# Side-chain swaps in a minibinder for Skp

The target is the molecular chaperone Skp from Flavobacteriales.

Target sequence: MKNFKILFTTFALLLFSISNAQKIGIVDTNYILDMMPQYKEAEARLNSQIDTWEQELQTMQAEFDKKRSAFENEKVLLVGDQLKLREKEVMDLDKNIKTTTSLRFGKTGEISQLRANLVEPFQDQIWTAIKTMSEKNGLGIVFDKSNDVNVIFLQKRYDYTDKVLDILLKGTEGKEKKSNKK

Starting binder: MTKEEKLKKLNEIYDAESKDLRELYKEYIKSGKGNVWDKKPLGEYFDAMMAIFDKYDEEIKKL

Predicted structure:
């Protein structure tokens, strides 16, 4: 009887240890971001600037198309140097569009830097909240179902999205209350 | 090739470039935007724009 109780207790502890050592969580970072007012403001600013520069390119393209159409319609009346000047005008507009595109949207361009500045602080906040939640709940691995994995089935007890969001919003609430008391 | 033929061909190249850029922009707008973790939609849009520019710049060089 004593040896059976010890063996059963040892087996039960082994099963419990294995279960806890492989605790996994899932989060939806897109949902978390959508529920953060400061992110929505940053996203709106980034999107507004992208829209502005996209509209700049569309305006430049419309001018290019207009000048090209005018040249095509008038070229039979142009001779020598007049023809060359109009051709150069069209080619210079094409070059300006390509240069402006690279300046705004290039890999090291203005949009890339603006996105990094607007996005990076929220990546840090979410990472910190996920780390805090994971330590609190004994999670060894957390997957982002919105970006990293194609999740076909998810039981609610593995979804830690609301817990992460609570940590993020609780920090905002505490900061706001502290401000109000001052 | 005559100067007139070269200018006609140049205009055809610009027409094709303008069409490809308009279609690319429509696809980019329909694709939506990524999240703070993923720069992929904007990066792909720019890479495709540069590919279009390079394609038609090579055709212009042949004139």
């Amino acid at each position: 009887m004593k040896n059976f109780k010890i063996l059963f207790t040892t087996f039960a502890l082994l099963l419990f240890s294995i279960s806890n050592a492989q605790k996994i969580g899932i989060v939806d970072t897109n949902y978390i971001l959508d529920m953060m007012p400061q992110y929505k403001e940053a996203e709106a600013r980034l999107n507004s600037q992208i829209d502005t520069w996209e509209q700049e390119l569309q305006t430049m393209q419309a001018e290019f198309d207009k000048k090209r159409s005018a040249f095509e319609n008038e070229k039979v009346l142009l001779v020598g140097d007049q023809l060359k000047l109009r051709e150069k005008e069209v080619m210079d507009l094409d070059k300006n569009i390509k240069t402006t595109t690279s300046l705004r949207f290039g890999k090291t361009g203005e949009i890339s830097q603006l996105r990094a500045n607007l996005v990076e602080p929220f990546q840090d906040q979410i990472w910190t909240a996920i780390k805090t939640m994971s330590e609190k709940n004994g999670l060894g691995i957390v997957f982002d179902k919105s970006n990293d994995v194609n999740v076909i089935f998810l039981q609610k007890r593995y979804d830690y999205t609301d817990k992460v969001l609570d940590i993020l919003l609780k920090g905002t609430e505490g900061k706001e209350k502290k401000s109000n008391k001052k | 090739m005559t100067k007139e033929e070269k200018l006609k061909k140049l205009n055809e190249i610009y027409d094709a470039e303008s069409k490809d850029l308009r279609e690319l922009y429509k696809e980019y707008i329909k694709s939506g935007k990524g999240n703070v973790w993923d720069k992929k939609p904007l990066g792909e849009y720019f890479d495709a724009m540069m590919a279009i520019f390079d394609k038609y710049d090579e055709e212009i060089k042949k004139l």

Nothing here is measured: all structures and binding outcomes are computed predictions.

## The binder's helices and connecting loop

What happens when the binder swaps Lys3 to Phe, Tyr28 to Arg and Phe53 to Trp? On the target, Lys3 touches Leu83, Tyr28 hydrogen-bonds to Glu54, and Phe53 lies against Lys98 and Thr101.

Predicted binding is greatly reduced relative to the starting design, which remains the incumbent, or best so far. No reliable pose emerges, and the blame cannot be divided among the swaps.

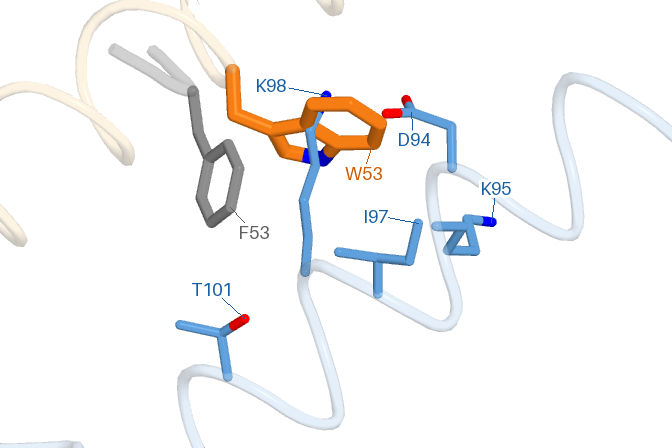
Phe53 to Trp is overlaid on the earlier pose, with the old side chain gray, the new orange, and target residues including Lys98 and Thr101 blue. The close-ups each come from a single predicted structure, whose polar contacts are dashed; the text counts only contacts that most of the models share.

How does the binder fare with Ser18 to Ala, Tyr28 to Asn and Asn35 to Glu? The originals all hydrogen-bond to the target: Ser18 to Asp65, Tyr28 to Glu54, and Asn35 to Asn30 and Asn147.

This variant is expected to be a far weaker binder. Its placement is uncertain, perhaps because those bonds are disrupted together.

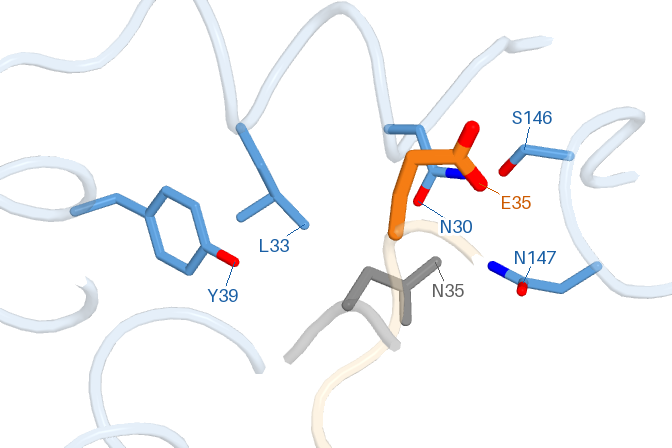
Asn35 to Glu is overlaid on the earlier pose near target Asn30 and Asn147.

What about Arg22 to Tyr in the binder's first helix, where the arginine only grazes target Asp65?

The predicted loss is large, with no dependable pose. So faint a contact does not explain it.

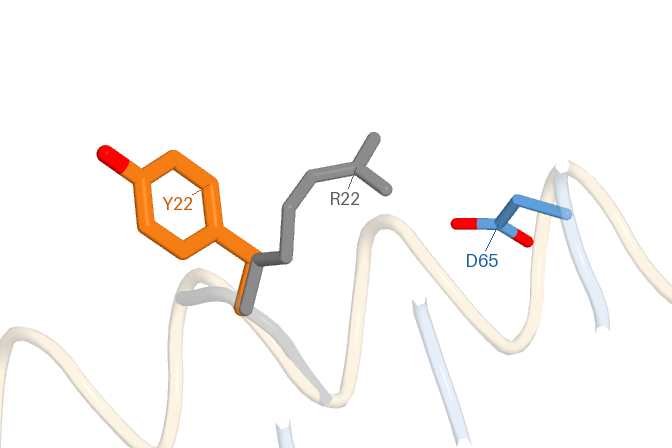
Arg22 to Tyr appears on the earlier pose beside target Asp65.

What follows from Tyr14 to Ile, Asn35 to Asp and Phe53 to Ser? Binder Tyr14 rests against target Phe64, Arg68, Val90 and Asp94, while Asn35 bonds to target Asn30 and Asn147, and Phe53 covers target Lys98 and Thr101.

The combination is computed to be highly unfavorable. It finds no convincing pose, possibly because each helix gives up an aromatic packing surface.

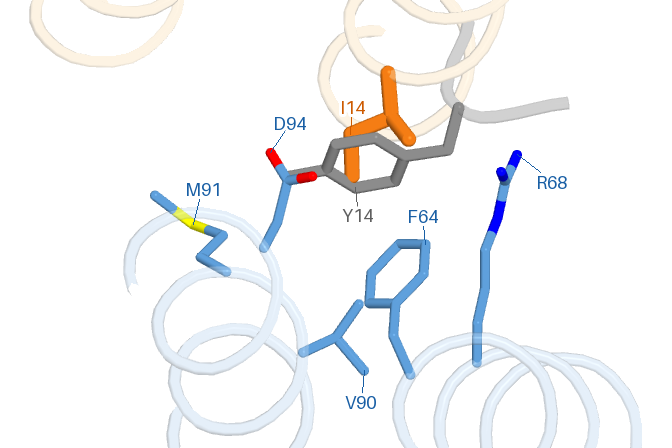
Tyr14 to Ile is shown with target Phe64, Arg68 and Val90.

What does Trp37 to Gln do in the binder's loop? The tryptophan hydrogen-bonds to target Thr29 and nestles against it, Gln123 and Ile126.

The swap is predicted to weaken binding sharply, leaving the pose unresolved. Glutamine can still hydrogen-bond, so the broad indole ring is probably what matters.

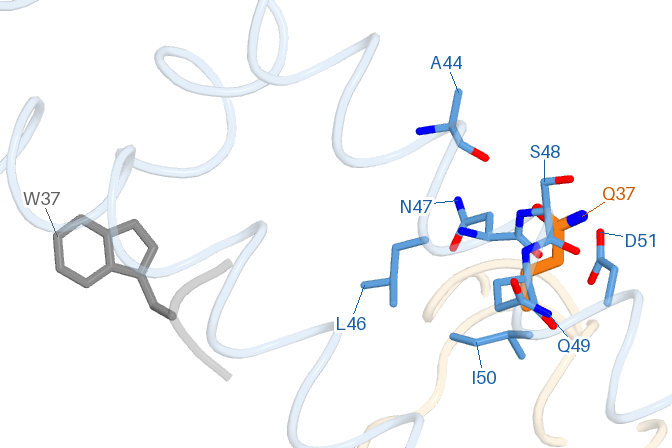
Trp37 to Gln is overlaid on the earlier pose with target Leu46, Asn47 and Ile50.

## Along the first helix

What comes of Ile29 to Lys, near the end of the binder's first helix, where isoleucine has no consistent target contact?

The predicted gain is large, and this variant becomes the incumbent, carrying Lys29 forward. The lysine only brushes target Glu54, but binder Tyr25 now meets target Gln58 and binder Lys33 meets target Ile50, while binder Asn35 stops packing against target Asn30. A positive charge may suit this acidic patch and help neighboring residues settle.

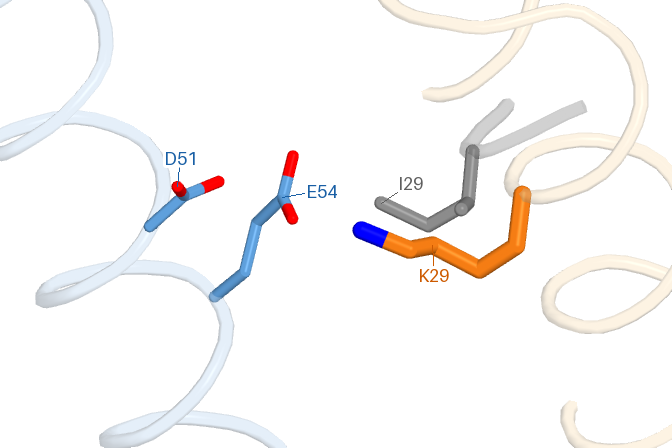
Ile29 to Lys is shown near target Asp51 and Glu54.

How does Leu7 to Phe compare, given that the binder's leucine touches target Phe71, Leu83 and Glu87?

Predicted binding is reduced. The ring keeps only Phe71, and binder Lys3 loses a salt bridge to target Glu87. A bulkier, stiffer side chain may fit poorly here.

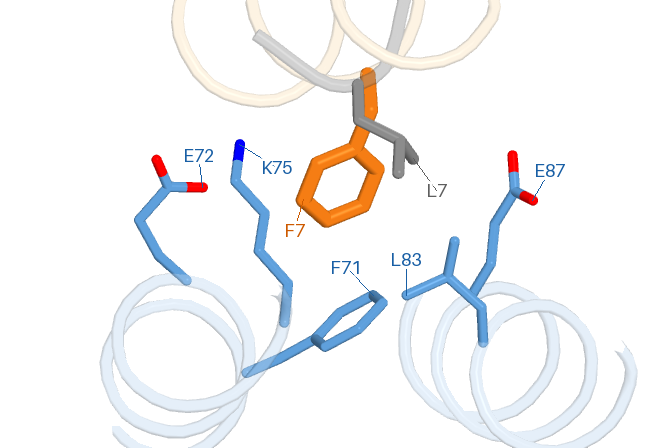
Leu7 to Phe appears with target Phe71, Leu83 and Glu87.

And Tyr25 to Leu, where the binder's tyrosine leans on target Gln58?

This variant is expected to be a weaker binder. Leucine makes no lasting contact, and binder Tyr28 and Lys33 lose their packing against target Glu54 and Ile50, respectively. Tyrosine's reach probably helps seat this end of the helix.

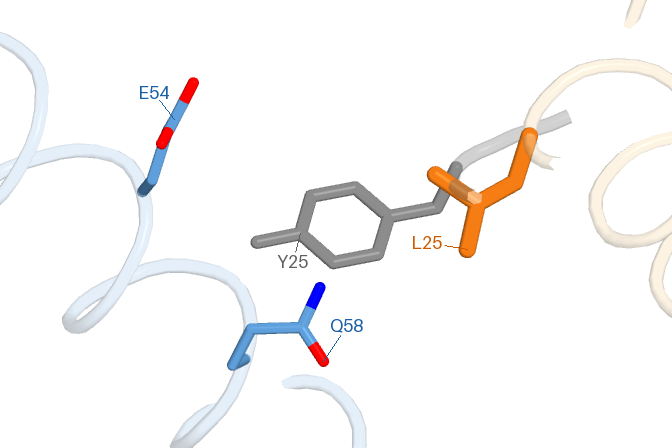
Tyr25 to Leu is drawn with target Glu54 and Gln58.

What if Leu7 to Phe comes with Lys8 to Glu and Phe46 to Asp? Binder Leu7 occupies the target's Phe71 patch, Lys8 skims target Lys75, and Phe46, on the second helix, contacts target Thr101 and Phe105.

Predicted binding falls steeply, and no trustworthy pose remains. Placing a carboxylate against Phe105 could be costly, though that swap is not tested alone.

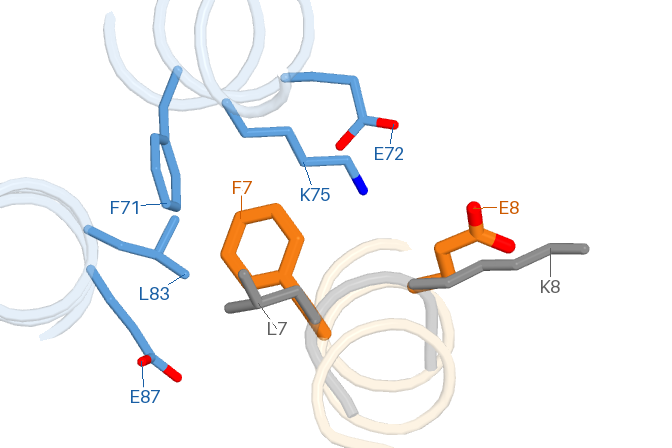
Leu7 to Phe and Lys8 to Glu are shown near target Phe71 and Lys75.

What is the effect of Leu7 to Gly, removing the binder side chain that meets target Phe71, Leu83 and Glu87?

Predicted binding is essentially unchanged, and the incumbent stays. Those contacts vanish, along with some elsewhere, but binder Trp37 and Asp38 reach target Arg115, and binder Met50 reaches target Ser102. These may compensate, or Leu7 may simply contribute little.

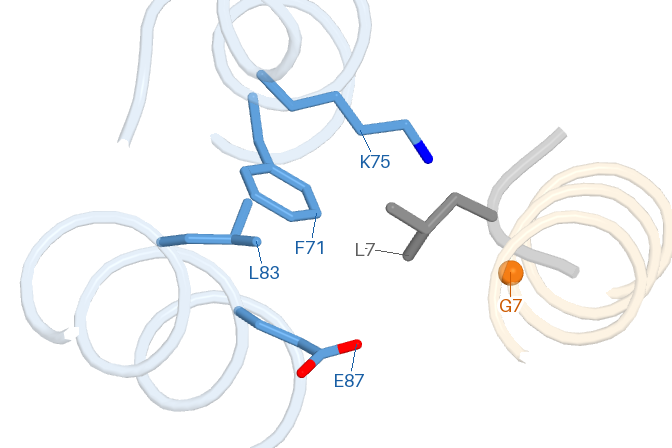
Leu7 to Gly appears beside target Phe71, Leu83 and Glu87.

How does Tyr14 to Asp play out, replacing the binder's ring against target Phe64, Arg68, Val90 and Asp94?

The swap is computed to be unfavorable. The pose shifts, and Asp14 forms a salt bridge with target Arg68 but sits close to the negative target Asp65. Repulsion and lost aromatic packing likely outweigh the new bridge.

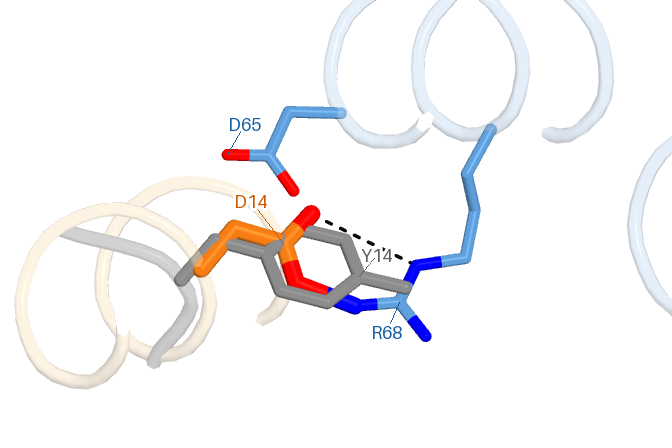
Tyr14 to Asp is shown with target Asp65 and Arg68, with the old binder overlaid on the new pose.

What results from Leu7 to Tyr, Tyr14 to Met and Lys33 to Tyr? Binder Leu7 and Tyr14 cover the target's Phe71 and Phe64 patches, while loop residue Lys33 touches target Asn47 and Ile50 and pairs with Asp51.

Together they bring a large predicted loss. Tyr7 and Tyr33 hydrogen-bond to target Glu87 and Asp51, respectively, and Met14 touches target Phe64, Arg68 and Met91. However, the salt bridges to Glu87 and Asp51 disappear, as does binder Tyr28's bond to target Glu54, which may together cost more than the new contacts repay.

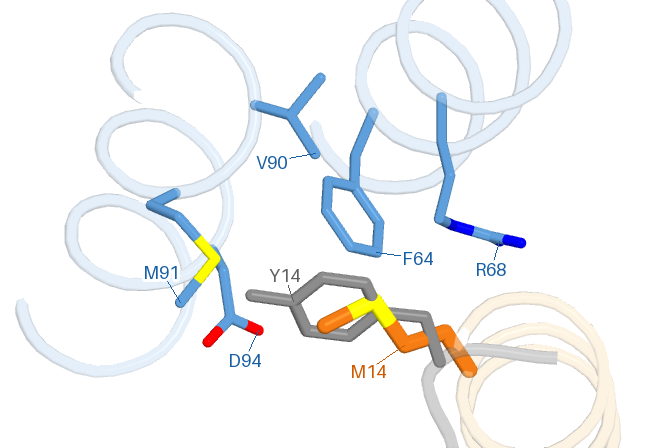
Tyr14 to Met is drawn with target Phe64, Arg68 and Met91.

## Around target Glu54

What does Tyr28 to Arg do alone, where the binder's tyrosine both hydrogen-bonds to and lies against target Glu54?

It is predicted to weaken binding greatly, with no settled pose. Although arginine complements glutamate's charge, the site seems to depend on tyrosine's shape and hydroxyl placement.

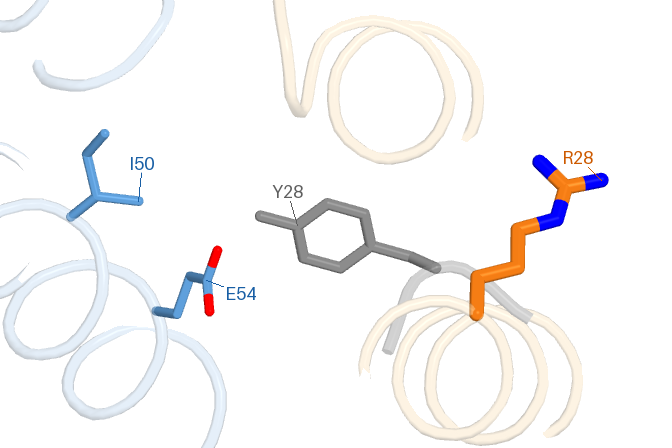
Tyr28 to Arg is overlaid on the earlier pose near target Ile50 and Glu54.

What about Tyr28 to Leu, Val36 to Leu and Asp57 to Tyr? Binder Tyr28 engages target Glu54, Val36 touches target Tyr39 and Gln123, and Asp57 pairs with target Lys98 near the like-charged Asp94.

A much weaker binder is expected, and its position is unclear. Removing the hydroxyl at 28 and the charge at 57 could both contribute.

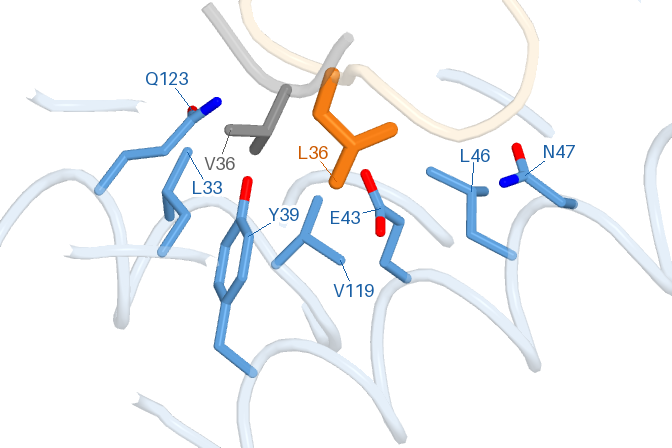
Val36 to Leu appears with target Tyr39, Val119 and Gln123.

## Facing target Arg68 and Arg115

How does Asn11 to Tyr fare in the binder's first helix? The asparagine hydrogen-bonds to target Arg68 and touches Glu72.

Predicted binding stays about level, so the incumbent keeps Asn11. The ring lies against target Arg68, Phe71 and Val90, apparently offsetting the lost hydrogen bond and a lost bridge from binder Lys3 to target Glu87.

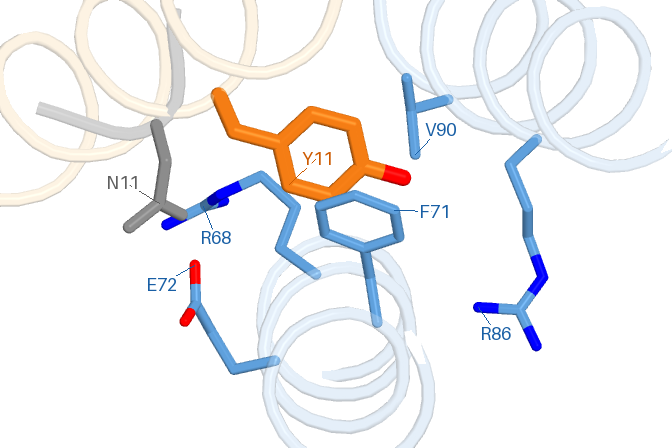
Asn11 to Tyr is shown with target Arg68, Phe71 and Val90.

What happens with Lys8 to Gln, Asp38 to Glu and Gly43 to Asp? Binder Lys8 grazes target Lys75, while Asp38 in the loop and Gly43 in the second helix lack stable target contacts.

Predicted binding is improved, and all three swaps enter the incumbent. Asp43 forms a salt bridge with target Arg115, which Glu38 only brushes, and Gln8 still grazes Lys75. Binder Trp37, Phe46 and Met50 gain contacts, while Tyr14, Ser18 and Tyr25 lose some. The bridge is a plausible cause, but no variant isolates it.

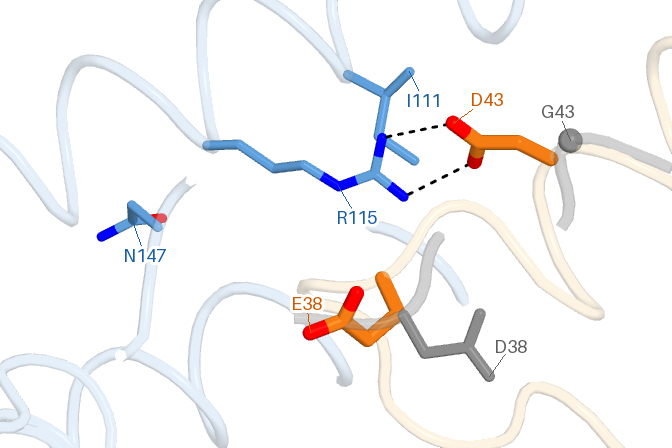
Gly43 to Asp and Asp38 to Glu are drawn with target Ile111, Arg115 and Asn147.

## The whole interface

The best design combines Lys8 to Gln, Ile29 to Lys, Asp38 to Glu and Gly43 to Asp. Its interface is confidently modelled, and it is expected to be a far stronger binder than the start.

Final binder: MTKEEKLQKLNEIYDAESKDLRELYKEYKKSGKGNVWEKKPLDEYFDAMMAIFDKYDEEIKKL

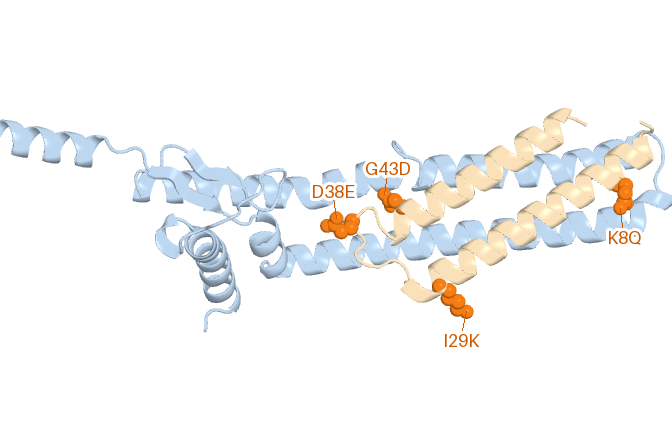
The final complex shows the target in pale blue and the binder in pale orange, with the swapped side chains as orange spheres.

The predictions favor aromatic binder residues: Tyr14 against target Phe64 and Arg68, Tyr28 bonded to target Glu54, and Trp37, which in the final pose lies among target Tyr39, Leu46, Arg115 and Val119. Tyrosine is also preferred to leucine at binder position 25, although its contact does not persist. Binder Phe46 and Phe53 cover target Phe105, Lys98 and Thr101, but neither is tested alone.

They also favor complementary charge on the binder: lysine at 29 near target Glu54 and, less certainly, aspartate at 43 facing target Arg115. Binder position 7 tolerates glycine, and 11 tolerates tyrosine. The swaps to avoid are phenylalanine at 7, tyrosine at 22, and charged or smaller polar replacements for the rings at 14, 28 and 37.